Scientist: The target is an S-adenosyl-L-methionine-dependent methyltransferase from Bacillaceae: MKENQISFTAMMTAYIRGIHSKYTNPKIFNDCLGYDLIPEEQKNRIEQTMPKEALMHSTASITRSRYTEDCLMKAIENGVEQYVILGAGLDTFAYRYPDLLKSLHVFELDHPATQNFKRQRVDELGWNHPDNLHYISIDFTRDNLHYISIDFTREDIVTKFNSSLNYSVLSKSFFSWQGVTMYLSKEEVYKTLTNLSKVTPAGSMIVFDYFSVDEFNEETTSTNLQKKENMMNKIGEPMKTGFDPASMKEEMAELGLNLLENLSPVDIKKRYMTGLNENLQAHKNVYFALAEVE

The starting minibinder is: MNVDLDELSEDKLKIFLKQMAEDMQIFGAIPPKFKDKLVELINSSDKEELKEIFDFQYDLFKDNTDVDVDALVEHRYKILKAQ

Structure prediction before any mutation:
Amino acid sequence: MKENQISFTAMMTAYIRGIHSKYTNPKIFNDCLGYDLIPEEQKNRIEQTMPKEALMHSTASITRSRYTEDCLMKAIENGVEQYVILGAGLDTFAYRYPDLLKSLHVFELDHPATQNFKRQRVDELGWNHPDNLHYISIDFTRDNLHYISIDFTREDIVTKFNSSLNYSVLSKSFFSWQGVTMYLSKEEVYKTLTNLSKVTPAGSMIVFDYFSVDEFNEETTSTNLQKKENMMNKIGEPMKTGFDPASMKEEMAELGLNLLENLSPVDIKKRYMTGLNENLQAHKNVYFALAEVE
Amino acid sequence: MNVDLDELSEDKLKIFLKQMAEDMQIFGAIPPKFKDKLVELINSSDKEELKEIFDFQYDLFKDNTDVDVDALVEHRYKILKAQ
């Protein structure tokens, strides 16, 4: 993997969706196409080095996809004409719903290396390229461990959308921003959300996930807290950005966003895992948010 | 979990913990810069410090992922011992 290299995290995410789709019944989400995008050599490496039982009950990438697409389908019914995937990775929506792409425009935002890898794999697999599937390349630097953050937090994102062929700032849009905010500062998250609202009309929607600050702190004993603090001091780097779920609606309102849903891990499990295999696990710290541009 | 850190040499314990740090980043439990500093700490630690680092890494991994960490860590341990 050289200029077309994809992150191993994106390959693992696609692999987990694939084994869920093949082996979990009833299933939360059905997508084997992302699995097929993984080269055979990489699939063999994953299968030789990762036990299936460790991966089989992981649900975060699966429930993120399910929630996003459930929200998107409702948004399409309510007049959304553009679906924008921030950090698309190996997402396969455009190839699973070709009839929707007759009228819905899909915009995949990612690093050009990831986009080149995916397009090459799509060509090798002989998949059709939908006419209304569009790519917007975002350049990432090594200093930006959050490979989307710099381009989204800068004025460049507004310019990118305004200069993009086929994208209309006047059309209702649905933005998905999954698996990213925990790697950004709060200021970077707020700036990105504000910049998105500049390129879309009122009534457009943004789905994103975030880490809860309170979940990190509530279950630590005083002994474990001391050990954790000692090691964190030695490391000297922050873990992840967390948000307070209780203040999220107010914080979004300050950005001109109306928070419509704010799903806790418990809410996610209830919505998507009730009556399923009891070994399925929700990510303890991930919340899903759905916001509307005012 | 069936892992005995005392059965590993200091060098093998470093390999084990660095592989766990790699896995933690792959599954989004730690950011890349955090992983880099953790690897630096692992490389500069003696065996007793490495055992404390294991406890820290294990708890952090379990708290920040939904993969079965016990299964993954036991799998990595078995592979390492077989080599």

Every structure and every effect on binding discussed here comes from computation, not experiment.

The binder's Arg76, in helix 4, hydrogen-bonds to the backbone of target Thr49. Should I prioritize R76M when choosing which binders to make?

Colleague: Yes, predicted binding rises, and this mutant becomes the parent sequence. Met76 holds no steady contact, but binder Asp36 gains a hydrogen bond to target His146, binder His75 bonds to the backbone of target Gln48, and binder Leu72 meets target Ala54. The benefit may be indirect, with helix 4 settling differently.

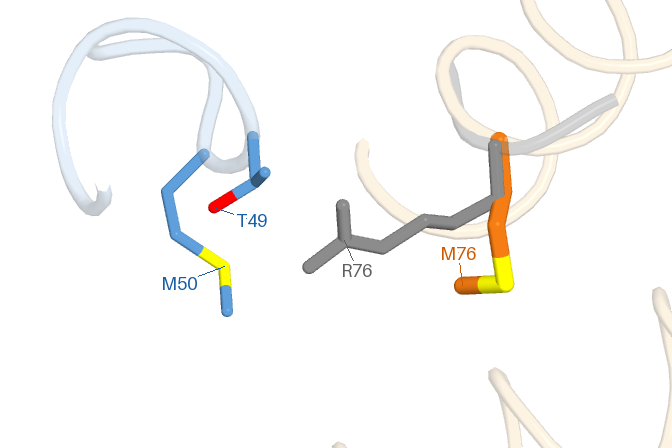
R76M beside target Thr49 and Met50, with the old side chain gray, the new one orange and target residues blue. Each close-up shows one of several predicted models, with close polar atoms joined by dashes; the discussion ignores those that don't recur across predictions.

Scientist: Binder Thr65, in a loop, only grazes target His283. How does the T65E mutant bind compared with the parent sequence?

Colleague: Far more weakly, by prediction. Glu65 rests against target Gln281, but the backbone hydrogen bonds linking binder Asp63 and Asn64 to target Asn285 and His283 disappear. The longer, charged side chain may pull the loop out of place.

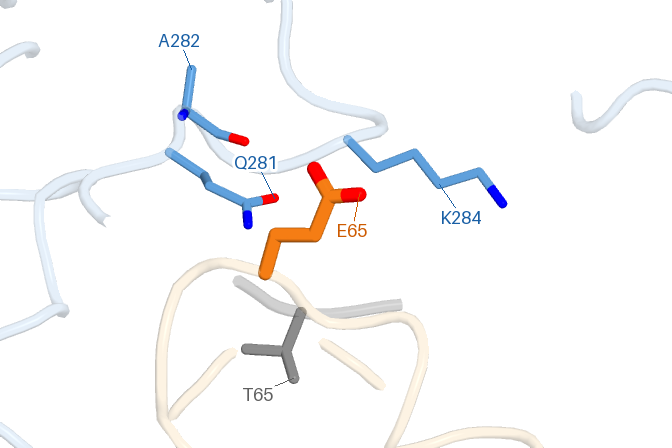
T65E near target Gln281, Ala282 and Lys284, with the old binder overlaid on the new pose.

Scientist: In helix 2, binder Lys33 touches target Glu237, while binder Phe34 lies against target Met232, Ile235, Glu237 and Met239. If the parent sequence acquires K33L/F34L, which way would binding move?

Colleague: Downward, the prediction says. Leu33 keeps its contact, but Leu34 reaches only target Met232 and Ile235, and binder Ile30 and Pro31 also lose target Met239. Leucine probably underfills the ring's space, though the swaps aren't separated.

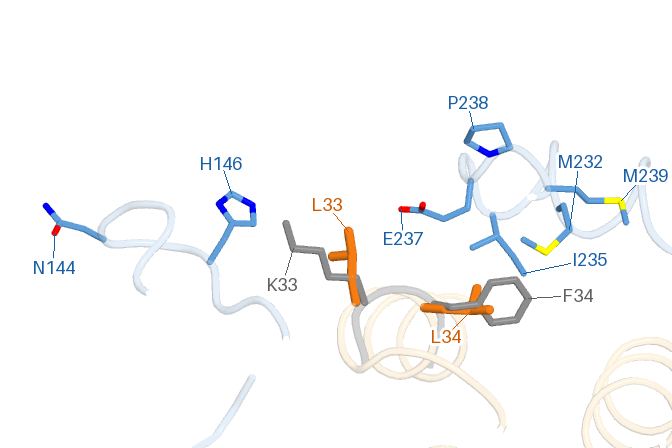
K33L/F34L with target His146, Met232, Ile235, Glu237 and Met239.

Scientist: Binder Asp23, in helix 1, brushes target Met50, and binder Leu41, in helix 2, contacts target Lys234. Would D23E/L41F make binding worse or better?

Colleague: Worse, as modelled. Glu23 now lies against target Met50 and Phe41 adds target Met231, while binder Lys37 loses target Ile235. These contacts don't clearly explain the decline.

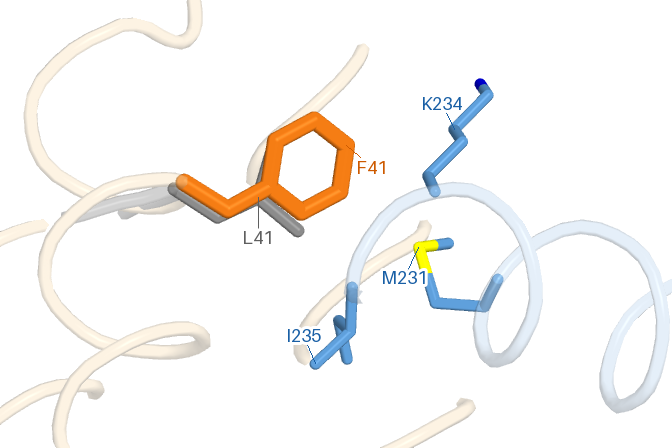
L41F beside target Met231, Lys234 and Ile235.

Scientist: Binder Ile26, in helix 1, nestles against target Phe8 and Met12, with a backbone hydrogen bond to Thr9. In which direction does I26F push binding?

Colleague: Sharply downward in the prediction, so the parent sequence stands. Phe26 touches the same residues, but the hydrogen bond is gone. The bulkier ring may keep the backbone from seating closely.

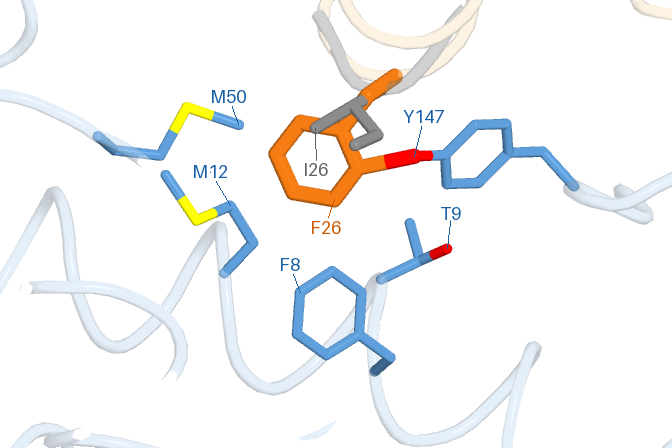
I26F among target Phe8, Thr9, Met12, Met50 and Tyr147.

Scientist: Binder Pro31, in a loop, touches target Tyr183 and Met239, and binder Leu38, in helix 2, hardly reaches target Ile235. Briefly: P31T/L38F and binding?

Colleague: A predicted improvement, and both swaps join the parent sequence. Thr31 contacts target Tyr183 and Lys240 and forms a backbone-to-backbone hydrogen bond with Met239, while Phe38 settles onto target Ile235. Unlike proline, threonine has a backbone NH to donate, and phenylalanine reaches farther than leucine. Either could account for the gain.

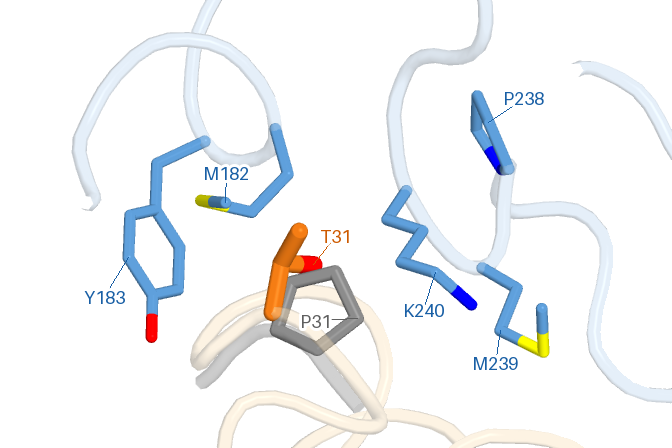
P31T beside target Tyr183, Pro238, Met239 and Lys240.

Scientist: In this parent sequence, binder Ile26 still touches target Phe8 and Met12 and bonds to Thr9. Should I prioritize I26F here?

Colleague: No, computed binding falls steeply. Phe26 again loses the bond to target Thr9. Binder Thr31 also leaves target Tyr183, and binder Asp63 loses its bond to target Asn285. The repeat suggests a poor local fit for the ring.

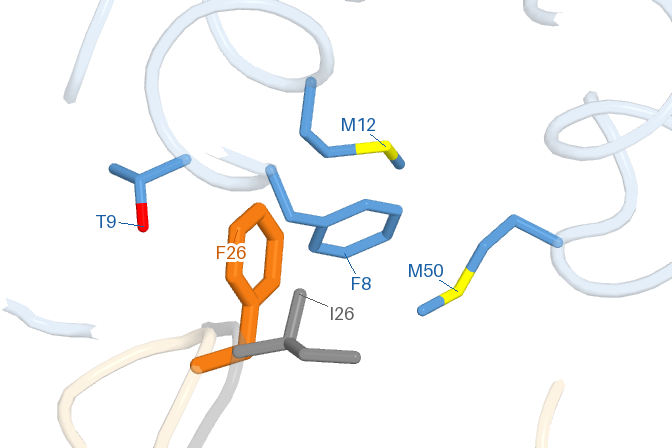
I26F with target Phe8, Thr9, Met12 and Met50.

Scientist: Take binder Asp23, skimming target Met50, together with binder Ile26, seated on target Phe8 and Met12. How does D23Y/I26F compare with the parent sequence?

Colleague: It is predicted to bind far more weakly. Tyr23 meets target Met50, but Phe26 loses target Phe8 along with the bond to Thr9. I26F is damaging alone, so it is the likely cause, and this mutant says little about Tyr23.

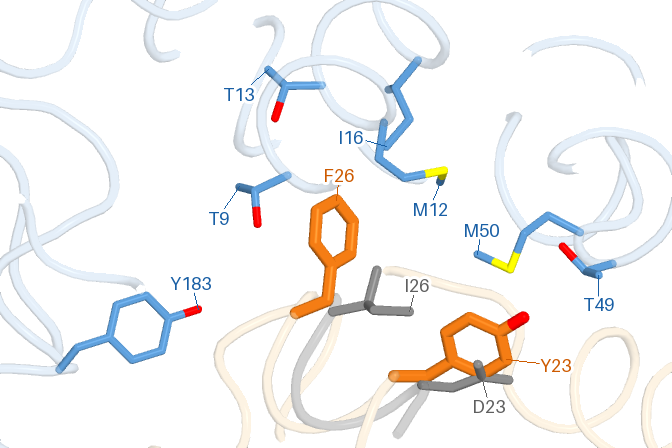
D23Y/I26F near target Thr9, Met12, Thr49 and Met50.

Scientist: Binder Phe34 now covers target Met232, Ile235, Glu237, Pro238 and Met239. Binder Asp68, in a loop, touches target Ala54 and pairs with its backbone. If the parent sequence acquires F34E/D68Q, where would binding go?

Colleague: A long way down, by prediction. Gln68 preserves the Ala54 interactions and adds target His57, but Glu34 trades all the ring's packing for a hydrogen bond to the backbone of target Met239. Putting a charge on a largely hydrophobic patch, near target Glu237, is the likelier problem, though neither swap is isolated.

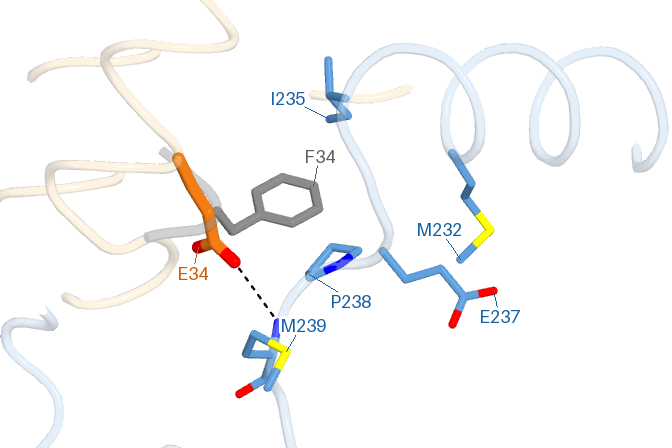
F34E beside target Met232, Ile235, Glu237 and Met239.

Scientist: Binder His75, in helix 4, bonds to the backbone of target Gln48 and leans on Thr49 and Pro51. Would H75F make binding worse or better?

Colleague: Neither; computed binding is about the same, and His75 stays. Phe75 lies against the same target residues without the hydrogen bond. Extra packing may offset that loss.

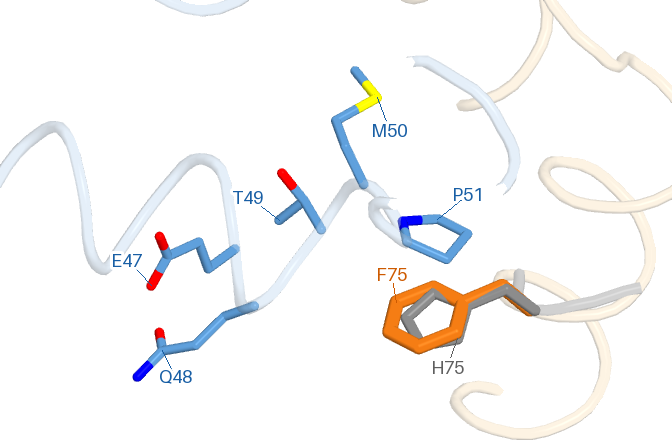
H75F next to target Gln48, Thr49 and Pro51.

Scientist: Binder Asp23 still scarcely reaches target Met50, while binder Leu72, in helix 4, contacts target Met50 and Ala54. In which direction does D23Y/L72F push binding?

Colleague: Upward, as modelled, making this the new parent sequence. Tyr23 spreads over target Met12, Thr49 and Met50 and hydrogen-bonds to Thr49, while Phe72 retains only Met50. Binder Gln19 also gains target Thr49, and binder Phe27 shifts from target Met50 to Ile16. Tyrosine's ring and hydroxyl seem suited to this mixed surface when Ile26 is intact, but the credit belongs to the pair.

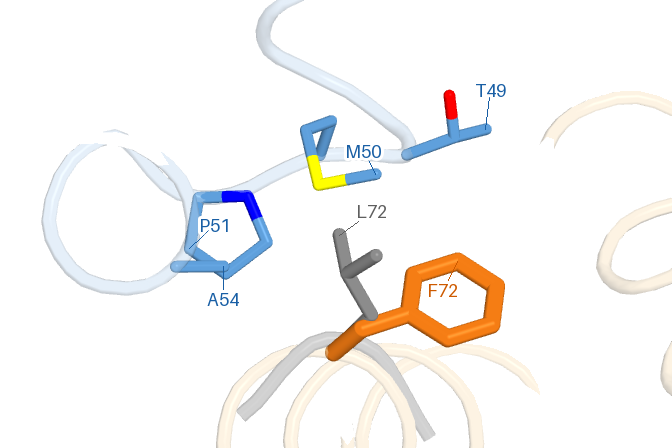
L72F with target Thr49, Met50, Pro51 and Ala54.

Scientist: Binder Leu60, in helix 3, touches target Met239, and binder Phe72 touches target Met50. Briefly: L60I/F72Y and binding?

Colleague: Essentially no predicted effect, so neither swap is kept. Ile60 and Tyr72 hold the same partners, probably because both swaps conserve the side chain's general character.

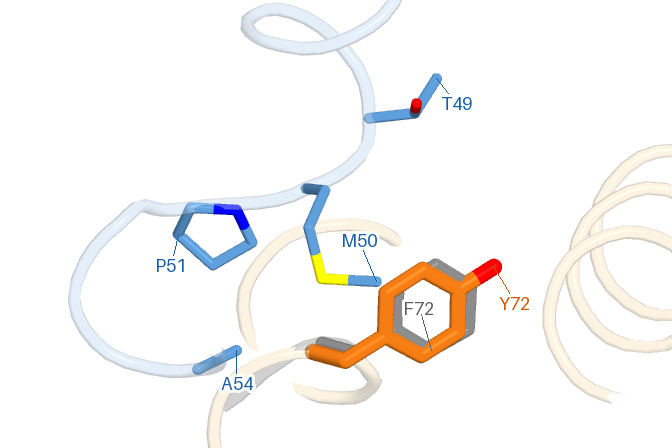
F72Y near target Thr49, Met50, Pro51 and Ala54.

Scientist: Binder Phe27, in helix 1, sits against target Met12, Ile16 and Leu55. Binder Phe56, in helix 3, meets target Lys228, Met231, Met232 and Ile235. Should I prioritize F27V/F56L?

Colleague: No, expected binding drops heavily. Val27 gives up its partners and merely grazes target Tyr183. Leu56 contacts target Lys227, Lys228 and Met231 but loses Met232 and Ile235. The smaller side chains probably leave both hydrophobic patches underfilled, although their shares of the loss are unknown.

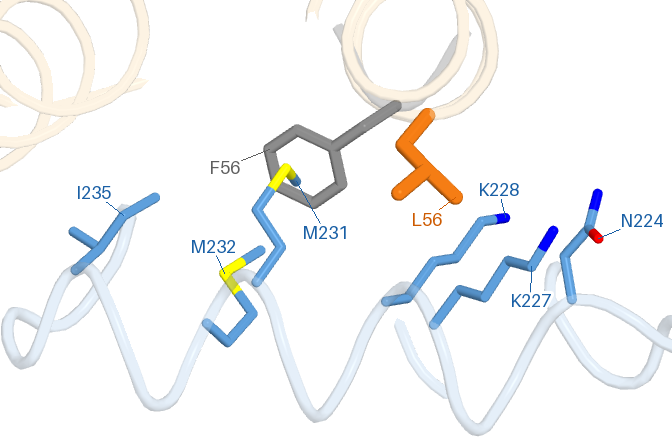
F56L beside target Lys227, Lys228, Met231, Met232 and Ile235.

Scientist: Binder Asp63, in helix 3, has a backbone hydrogen bond with target Asn285. How does the D63E mutant bind compared with the parent sequence?

Colleague: About equally, by prediction, so Asp63 remains. Glu63 keeps the bond but approaches the like charge of target Glu218, apparently at little cost. A bond made through the backbone plausibly tolerates a longer side chain.

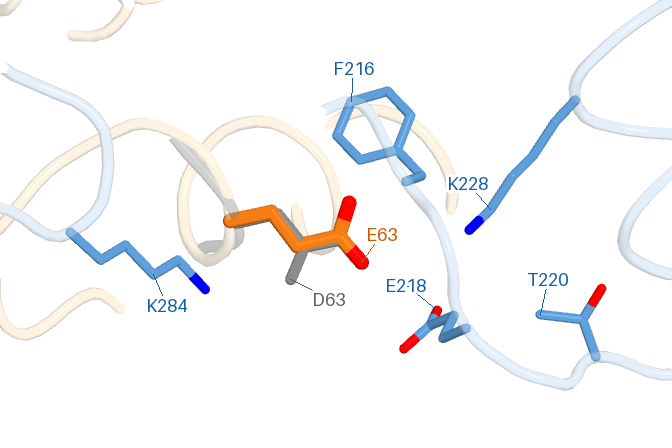
D63E near target Glu218, Lys228 and Lys284.

Scientist: Which design comes out best overall?

Colleague: The one carrying D23Y/P31T/L38F/L72F/R76M. It is predicted to bind far better than the start, with a confidently modelled interface. Its sequence is: MNVDLDELSEDKLKIFLKQMAEYMQIFGAITPKFKDKFVELINSSDKEELKEIFDFQYDLFKDNTDVDVDAFVEHMYKILKAQ

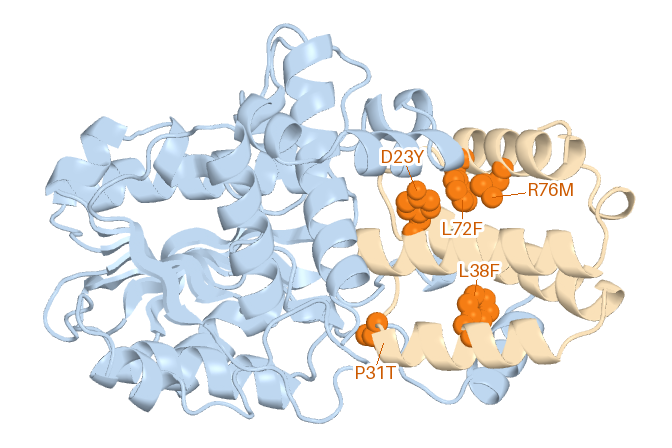
The final complex, with the target pale blue, the binder pale orange and side chains that differ from the start as orange spheres.

Scientist: What does this target want from a binder?

Colleague: The predictions favor large hydrophobic side chains on its methionine-rich surfaces. Binder Phe34 and Phe56, joined by Phe38, cover the patch formed by target Met231, Met232, Ile235 and Met239. Binder Tyr23, Ile26 and Phe27 gather around target Met12, with the tyrosine also bonding to target Thr49.

They also favor backbone hydrogen bonds, such as those joining binder Thr31 to target Met239 and binder Asp63 and Asn64 to target Asn285 and His283. Methionine is preferred over arginine at binder position 76, while positions 60, 63, 72 and 75 tolerate the similarly shaped replacements tried.

On the binder, the predictions argue against phenylalanine at 26 and glutamate at 65. From paired swaps, they also discourage D23E/L41F, shrinking the rings at 27, 34 and 56, and placing a negative charge at 34. Added bulk appears useful only where it fits without unseating the backbone.